The target is a HIRAN domain-containing protein from Rhodobacterales.

Target sequence: MHPLIYSCKLMQTPSDLGRFRLCPGDDLEIGLDDDHVAMLARPRTWASRFVGRGLRPVGRVGSEHEASLRPLVEEGRHMRVRVVNVDGFVDRPEAITISVWVQG

Starting nanobody binder, numbered sequentially along its chain: EVQLVESGGGLVQPGGSLTLSCAASGSDFRLVAMAWYRQAPGKKRELVAGIVTSGKTLYMDSVKGRFTISRDNAKNSVYLQMNSLRAEDTAVYYCTAEYEDPETGEETEYWGQGTLVTVSS

Here is the predicted structure of the unmutated complex.
């Protein structure tokens, strides 16, 4: 795997982002949501162990990065999205920074 | 919006019992979970007990066997029966409810104002 995006800030994050309890080192999934490339995760609340939760969008990347990512997502390339940094508190994050790696 | 109204707090002696009640009003579709949290002075807020719509429950270790959470789905209400109360149970108790948007899956957590439980001789 090689780096495609070393660091970028997630945009258009949901109002309940803190429920995902994202931490540096966490992996995110990547896919299409509403015809846009989106990073996906499952909520991590006490209830999640009893009530199934699907993958939900936790943010998008800027348009310049989306143009690079979209063909790779559409062809099903092996990709790794990792949380690099979280500004704020885990239950009340202010900003999430990610890296994206792709298999060659 | 969901509004939560707690009741049942008060002063009780060690070894005594209290029942806390919480009713959710307003838009009540898709309440997936209800819970009680507590916060003692100078301490972090902690989950005491939770219940989901299927009836499955969770308790913090220090209250297992003493506290029982129950739910009336028809009334969107949750109850906490507290038995064998100890001084360490003294705290403000908060009712919470989790609402899931049926379209987006986005979750909103609502909190009540809190009800004080004081365990003292």
């Amino acid at each position: 795997m090689h780096p495609l995006i070393y660091s970028c800030k997630l945009m258009q994050t949901p109002s309940d982002l803190g429920r995902f309890r994202l931490c540096p080192g966490d992996d995110l999934e990547i896919g299409l949501d509403d015809d846009h490339v989106a990073m996906l995760a499952r909520p991590r609340t006490w209830a999640s162990r009893f009530v199934g939760r699907g993958l939900r969008p936790v943010g998008r990347v800027g348009s310049e990065h989306e143009a690079s990512l979209r063909p790779l997502v559409e062809e099903g390339r092996h990709m790794r999205v990792r949380v690099v940094n979280v500004d704020g508190f885990v239950d009340r994050p202010e900003a999430i920074t990610i890296s994206v790696w792709v298999q060659g | 919006e969901v509004q939560l109204v707690e009741s049942g707090g008060g002063l009780v002696q060690p070894g005594g019992s209290l029942t806390l009640s919480c009713a959710a009003s307003g838009s009540d579709f898709r309440l997936v979970a209800m819970a009680w949290y507590r916060q003692a002075p100078g301490k972090k807020r902690e989950l005491v007990a939770g219940i989901v719509t299927s009836g499955k429950t969770l308790y913090m270790d220090s209250v297992k066997g003493r506290f029982t959470i129950s739910r009336d789905n028809a009334k969107n209400s949750v109850y906490l029966q507290m038995n064998s109360l100890r001084a360490e149970d003294t705290a403000v108790y908060y009712c919470t409810a989790e609402y899931e948007d049926p379209e987006t899956g986005e979750e909103t957590e609502y909190w009540g104002q809190g009800t004080l439980v004081t365990v003292s001789s």

All structures and binding effects described here are computed, and however reasonable they seem, none has been measured.

## Candidate 1

What happens on changing the binder's alanine 33 to isoleucine and lysine 56 to leucine? Ala33, in CDR1, rests against target Trp46, and Lys56, in CDR2, against target Phe50.

Result: Predicted binding is weaker, and the starting design remains the parent sequence. The candidate cannot be placed reliably on the target. Isoleucine may crowd Trp46, but either edit could be responsible.

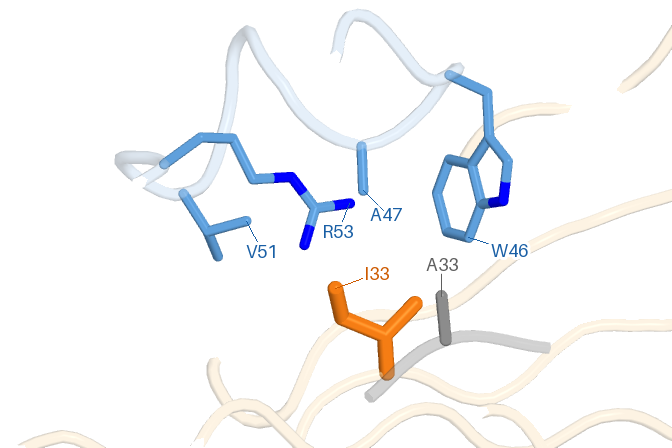
Alanine 33 to isoleucine near target Trp46, Ala47, Val51 and Arg53, with the old side chain gray, the new one orange and target residues blue. Throughout, dashed lines are the polar contacts of just the one model drawn; some don't hold up in repeat predictions, and the text doesn't count them.

## Candidate 2

Does CDR2 benefit from changing glycine 50 to valine and lysine 56 to phenylalanine? Binder Gly50 only grazes target Trp46, while Lys56 lies against target Phe50.

Result: The calculation disfavors the pair, so it is dropped. No dependable complex emerges. Both edits add bulk, which the space around the target's two rings may not accommodate.

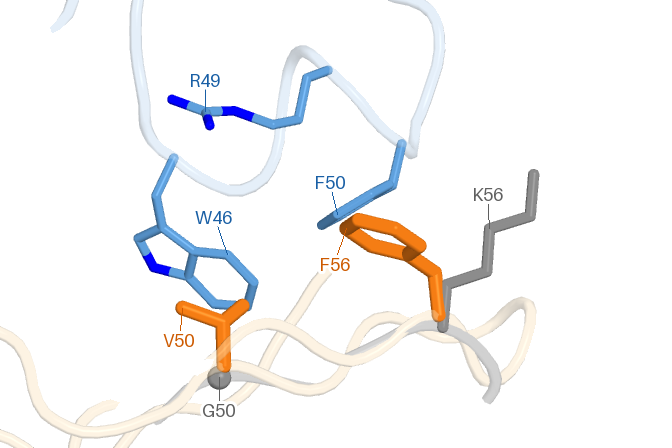
Glycine 50 to valine and lysine 56 to phenylalanine, overlaid on the parent's pose beside target Trp46, Arg49 and Phe50.

## Candidate 3

What follows from changing valine 52 to asparagine and glutamate 100 to methionine? Val52, in CDR2, touches target Trp46, Ala47, Phe50 and Val51. Glu100, in CDR3, has no consistent target partner.

Result: The edits are predicted to be deleterious and are discarded. The binding geometry is uncertain, but a polar amide probably suits this nonpolar patch poorly. Met100 may also contribute.

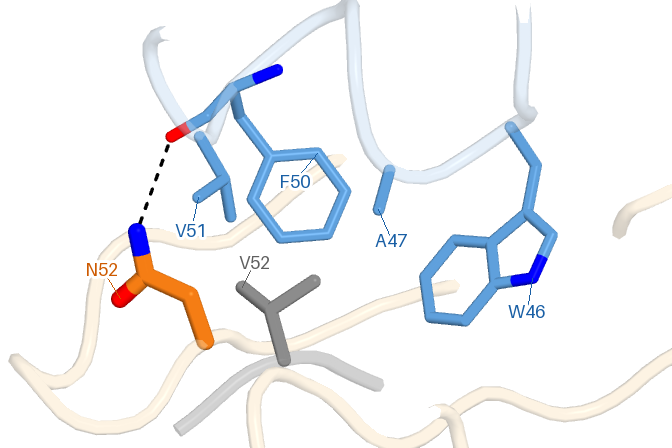
Valine 52 to asparagine among target Trp46, Ala47, Phe50 and Val51.

## Candidate 4

How does the binder respond to changing alanine 35 to isoleucine and glutamate 98 to asparagine? Ala35, in CDR1, meets target Trp46. Glu98, in CDR3, forms salt bridges with target Arg19 and Arg53.

Result: Predicted binding is much weaker, and neither edit is kept. Without a trustworthy model of the complex, crowding at Trp46 and lost attraction to the arginines both remain plausible causes.

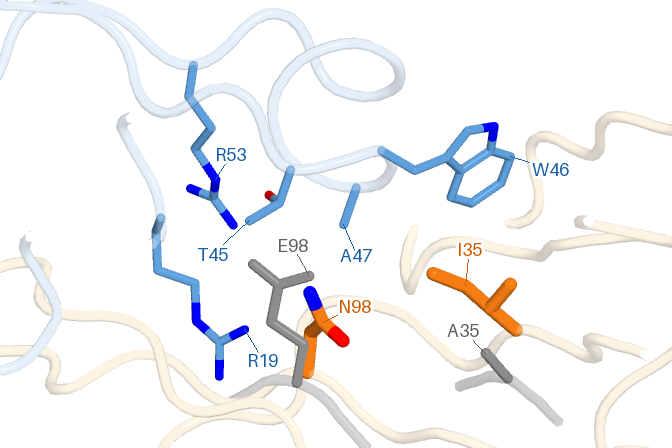
Glutamate 98 to asparagine and alanine 35 to isoleucine, near target Arg19, Trp46 and Arg53.

## Candidate 5

Does shortening glutamate 106 to aspartate matter? This CDR3 residue hydrogen-bonds to target Ser15 and lies against target Asp16, despite their shared negative charge.

Result: The edit is predicted to be neutral, so the parent sequence stands. Asp106 gives up both contacts and just brushes target Arg56, while binder Glu107 gains contact with target Pro43. The lost interactions may be worth little, or may be offset by reduced repulsion.

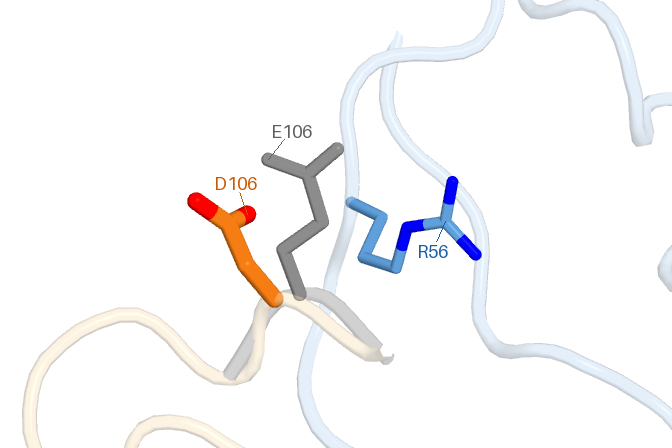
Glutamate 106 to aspartate near target Arg56, with the parent overlaid on the new pose.

## Candidate 6

What about changing lysine 56 to isoleucine and glutamate 106 to threonine? Lys56 contacts target Phe50, and Glu106 contacts target Ser15 and Asp16.

Result: Predicted binding is essentially unchanged, and the edits are not adopted. Ile56 still meets Phe50, suggesting that this contact needs no positive charge. Thr106 only grazes target Arg56. Binder Glu98 and Glu107 lose their packing against target Arg19, and Glu107 its backbone hydrogen bond to Asp16, at no evident net cost.

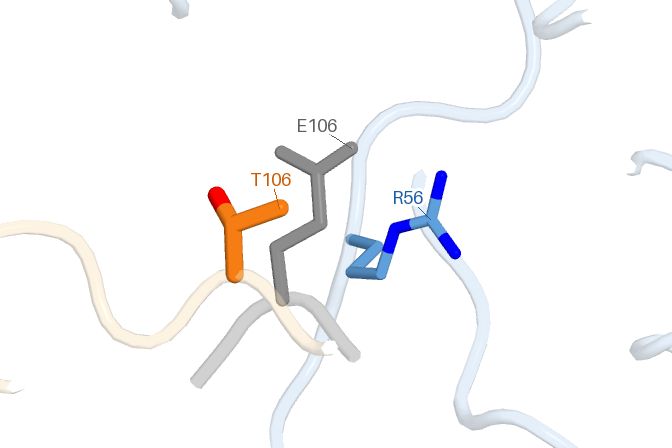
Glutamate 106 to threonine near target Arg56, with the parent overlaid on the new pose.

## Candidate 7

What does changing valine 52 to tyrosine do on its own? Val52 sits among target Trp46, Ala47, Phe50 and Val51.

Result: The calculation strongly disfavors it, and valine stays. No reliable bound arrangement is found. The likeliest explanation is that a large ring cannot fit where a compact, branched side chain does.

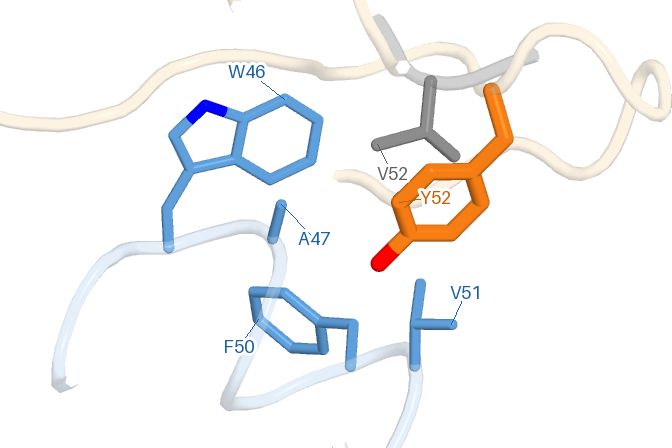
Valine 52 to tyrosine among target Trp46, Ala47, Phe50 and Val51.

## Candidate 8

What is the effect of trimming alanine 33 to glycine? The edit removes a methyl group from a residue resting on target Trp46.

Result: The calculation shows no clear preference, so the parent sequence is retained. Gly33 has only faint contact with Trp46, and binder Glu107 picks up target Pro43. The methyl group appears dispensable.

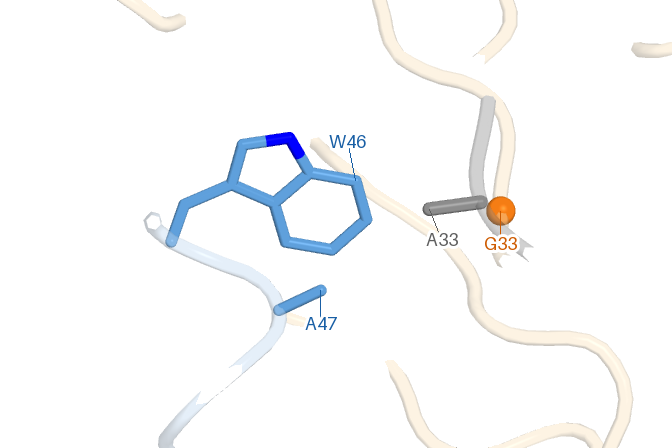
Alanine 33 to glycine beside target Trp46 and Ala47.

## Candidate 9

How do the edits valine 32 to phenylalanine and leucine 58 to phenylalanine fare? Val32, in CDR1, skims target Val51 and Arg53. Leu58, in CDR2, leans on target Phe50.

Result: Together they are predicted to be deleterious and are left behind. The binder's placement becomes uncertain. Although aromatic rings can stack well, one or both may be too bulky here.

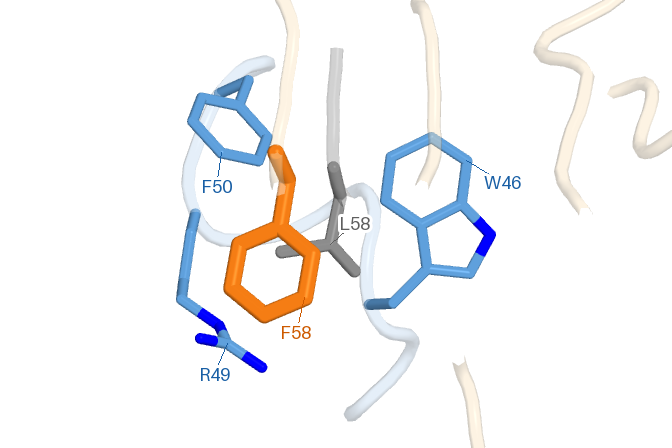
Leucine 58 to phenylalanine near target Trp46, Arg49 and Phe50.

## Candidate 10

What comes of changing valine 52 to isoleucine and glutamate 106 to isoleucine? Val52 contacts the target's nonpolar patch around Trp46, and Glu106 contacts target Ser15 and Asp16.

Result: The pair is predicted to be neutral and is not carried forward. Ile52 keeps target Trp46, Phe50 and Val51 but loses Ala47. Ile106 touches Asp16 without bonding to Ser15, and binder Glu109 loses its salt bridge to target Arg19. Position 52 seems to tolerate a slightly larger aliphatic residue.

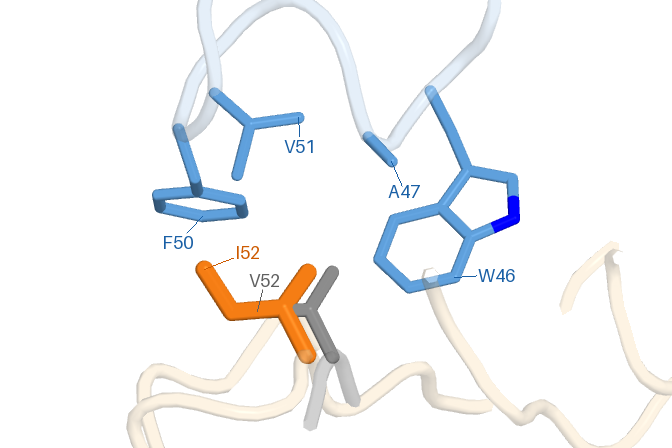
Valine 52 to isoleucine among target Trp46, Ala47, Phe50 and Val51.

## Candidate 11

What happens on changing methionine 34 to tyrosine and leucine 58 to proline? Met34, in CDR1, hardly reaches target Trp46, while Leu58 rests on target Phe50.

Result: Predicted binding is stronger, and this becomes the parent sequence. Pro58 contacts both Trp46 and Phe50, whereas Tyr34 remains marginal to Trp46. Binder Glu107 gains target Pro43, and Glu109 loses its salt bridge to target Arg19. Proline's compact ring often sits well against aromatic faces, which could explain the gain, though Tyr34 may share the credit.

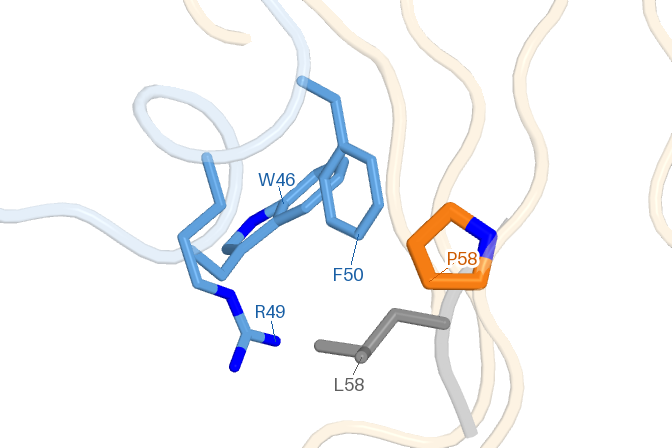
Leucine 58 to proline near target Trp46, Arg49 and Phe50.

## Candidate 12

Does enlarging tyrosine 34 to tryptophan make a difference? Tyr34 has only glancing contact with target Trp46.

Result: The edit is disfavored by the calculation, so tyrosine stays. Trp34 likewise only grazes Trp46. Binder Val52 loses target Ala47, while Glu107 gains packing against target Arg53. Direct contacts do not explain the outcome, and the larger ring may act through the binder's own structure.

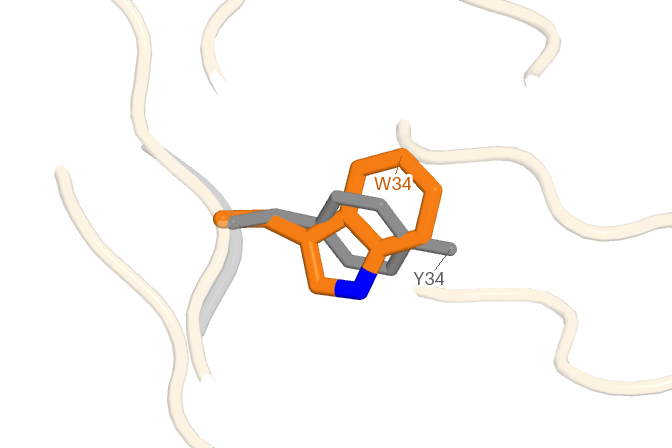
Tyrosine 34 to tryptophan, with no target residue near enough to show.

## Candidate 13

What follows from changing phenylalanine 29 to glycine and glutamate 107 to glutamine? Phe29, in CDR1, makes no lasting target contact. Glu107, in CDR3, touches target Pro43, forms a salt bridge with Arg19 and makes a backbone hydrogen bond to the similarly charged Asp16.

Result: The pair is predicted to be beneficial and enters the parent sequence. Gln107 keeps the backbone bond, hydrogen-bonds to Arg19 and lies against target Arg19, Pro43 and Arg53. Binder Val32 now meets target Val51, Thr104 makes a backbone hydrogen bond to target Arg56, and Glu109 regains its Arg19 salt bridge. Relief of repulsion from Asp16 is a plausible cause, but Gly29's contribution cannot be separated.

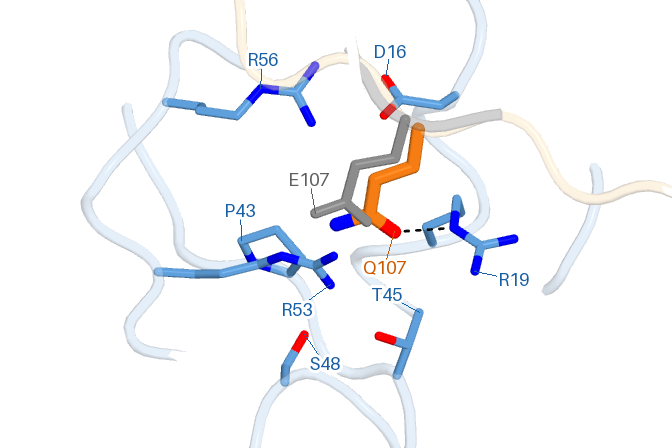
Glutamate 107 to glutamine near target Asp16, Arg19, Pro43 and Arg53.

## Candidate 14

What does changing glutamine 107 to leucine do? Gln107 hydrogen-bonds to target Arg19, has a backbone bond to Asp16 and also touches Pro43 and Arg53.

Result: The calculation favors leucine, which joins the parent sequence. Leu107 loses the hydrogen bond to Arg19 but preserves the backbone bond and all the packing. Binder Glu98 trades its Arg19 contacts for a hydrogen bond to target Thr45. Nonpolar contact with proline and the arginines' hydrocarbon stems probably matters more here than polar pairing.

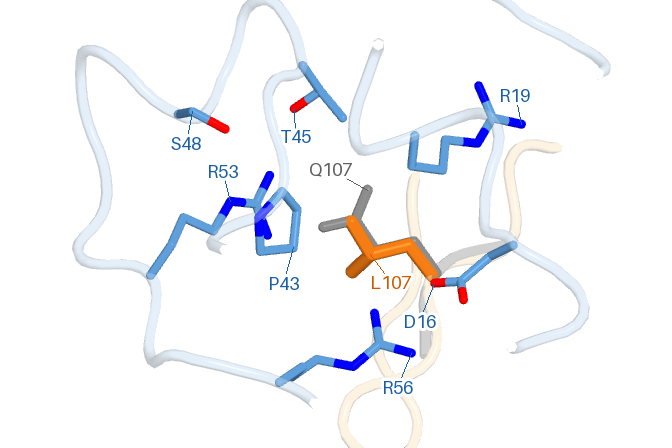
Glutamine 107 to leucine near target Asp16, Arg19, Pro43 and Arg53.

## Candidate 15

How does CDR3 respond to changing leucine 107 to aspartate and glutamate 109 to lysine? Leu107 contacts target Asp16, Arg19, Pro43 and Arg53, while Glu109 forms a salt bridge with Arg19.

Result: Predicted binding is far weaker, and both edits are rejected. The complex cannot be modelled with confidence. Asp107 may sacrifice packing and repel Asp16, while Lys109 may repel Arg19.

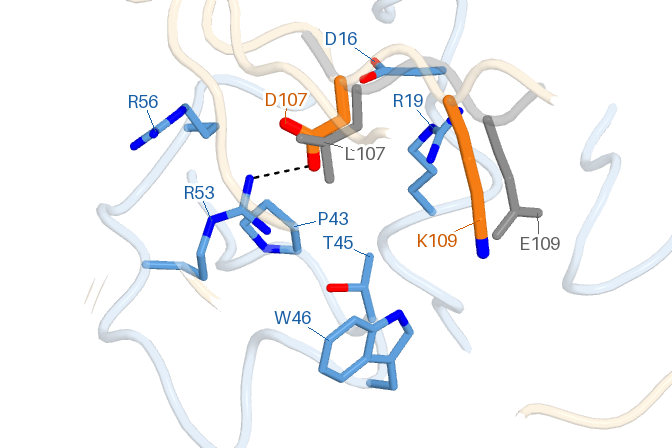
Leucine 107 to aspartate and glutamate 109 to lysine, near target Asp16, Arg19, Pro43 and Arg53.

## Candidate 16

What about changing tyrosine 34 to leucine and glutamate 109 to glutamine? Tyr34 brushes target Trp46, and Glu109 lies against target Arg19 in a salt bridge.

Result: The combination is predicted to be deleterious, leaving the parent sequence unchanged. Leu34 still just brushes Trp46. Gln109 stays against Arg19, with a hydrogen bond replacing the salt bridge. Lost charge attraction may be the cause, though position 34 could also contribute.

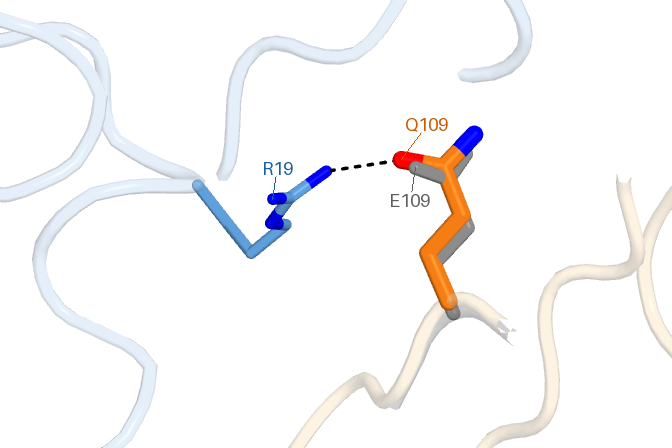
Glutamate 109 to glutamine beside target Arg19.

## What the target wants

Candidate 14 is the best design overall, with much stronger predicted binding than the start. Its net edits are phenylalanine 29 to glycine, methionine 34 to tyrosine, leucine 58 to proline and glutamate 107 to leucine.

Final sequence: EVQLVESGGGLVQPGGSLTLSCAASGSDGRLVAYAWYRQAPGKKRELVAGIVTSGKTPYMDSVKGRFTISRDNAKNSVYLQMNSLRAEDTAVYYCTAEYEDPETGELTEYWGQGTLVTVSS

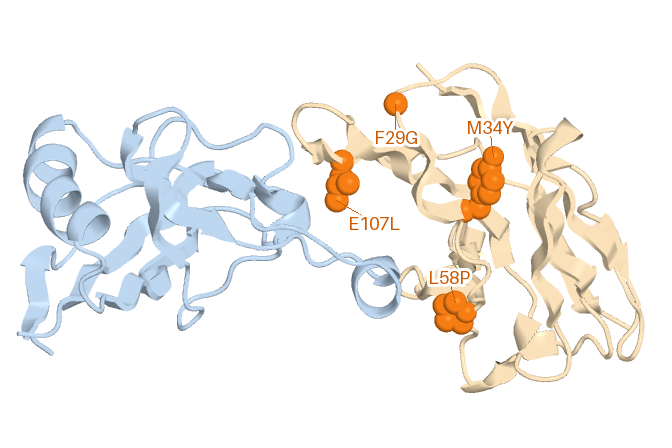
The final complex, with the target pale blue, the binder pale orange and side chains that differ from the start as orange spheres.

Around target Trp46 and Phe50, the predictions favor compact, nonpolar binder residues: Ala33, Ala35, Val52 and Pro58, supported by framework Leu47. Glycine at 33 appears tolerated, as does isoleucine at 52 or 56. Tyrosine is preferred to tryptophan at 34, despite making little contact.

Around target Asp16, Arg19, Pro43 and Arg53, they favor an uncharged residue at binder position 107, with leucine the best of those tried. Negative charge seems better placed at Glu98 and Glu109, which pair with Arg53 and Arg19 respectively. Binder position 106 accepts varied side chains.

The predictions argue most clearly against tyrosine at 52. Evidence from paired edits also cautions against asparagine at 52, extra bulk around the target's aromatic rings, an acid at 107, and removing the negative charge at 98 or 109.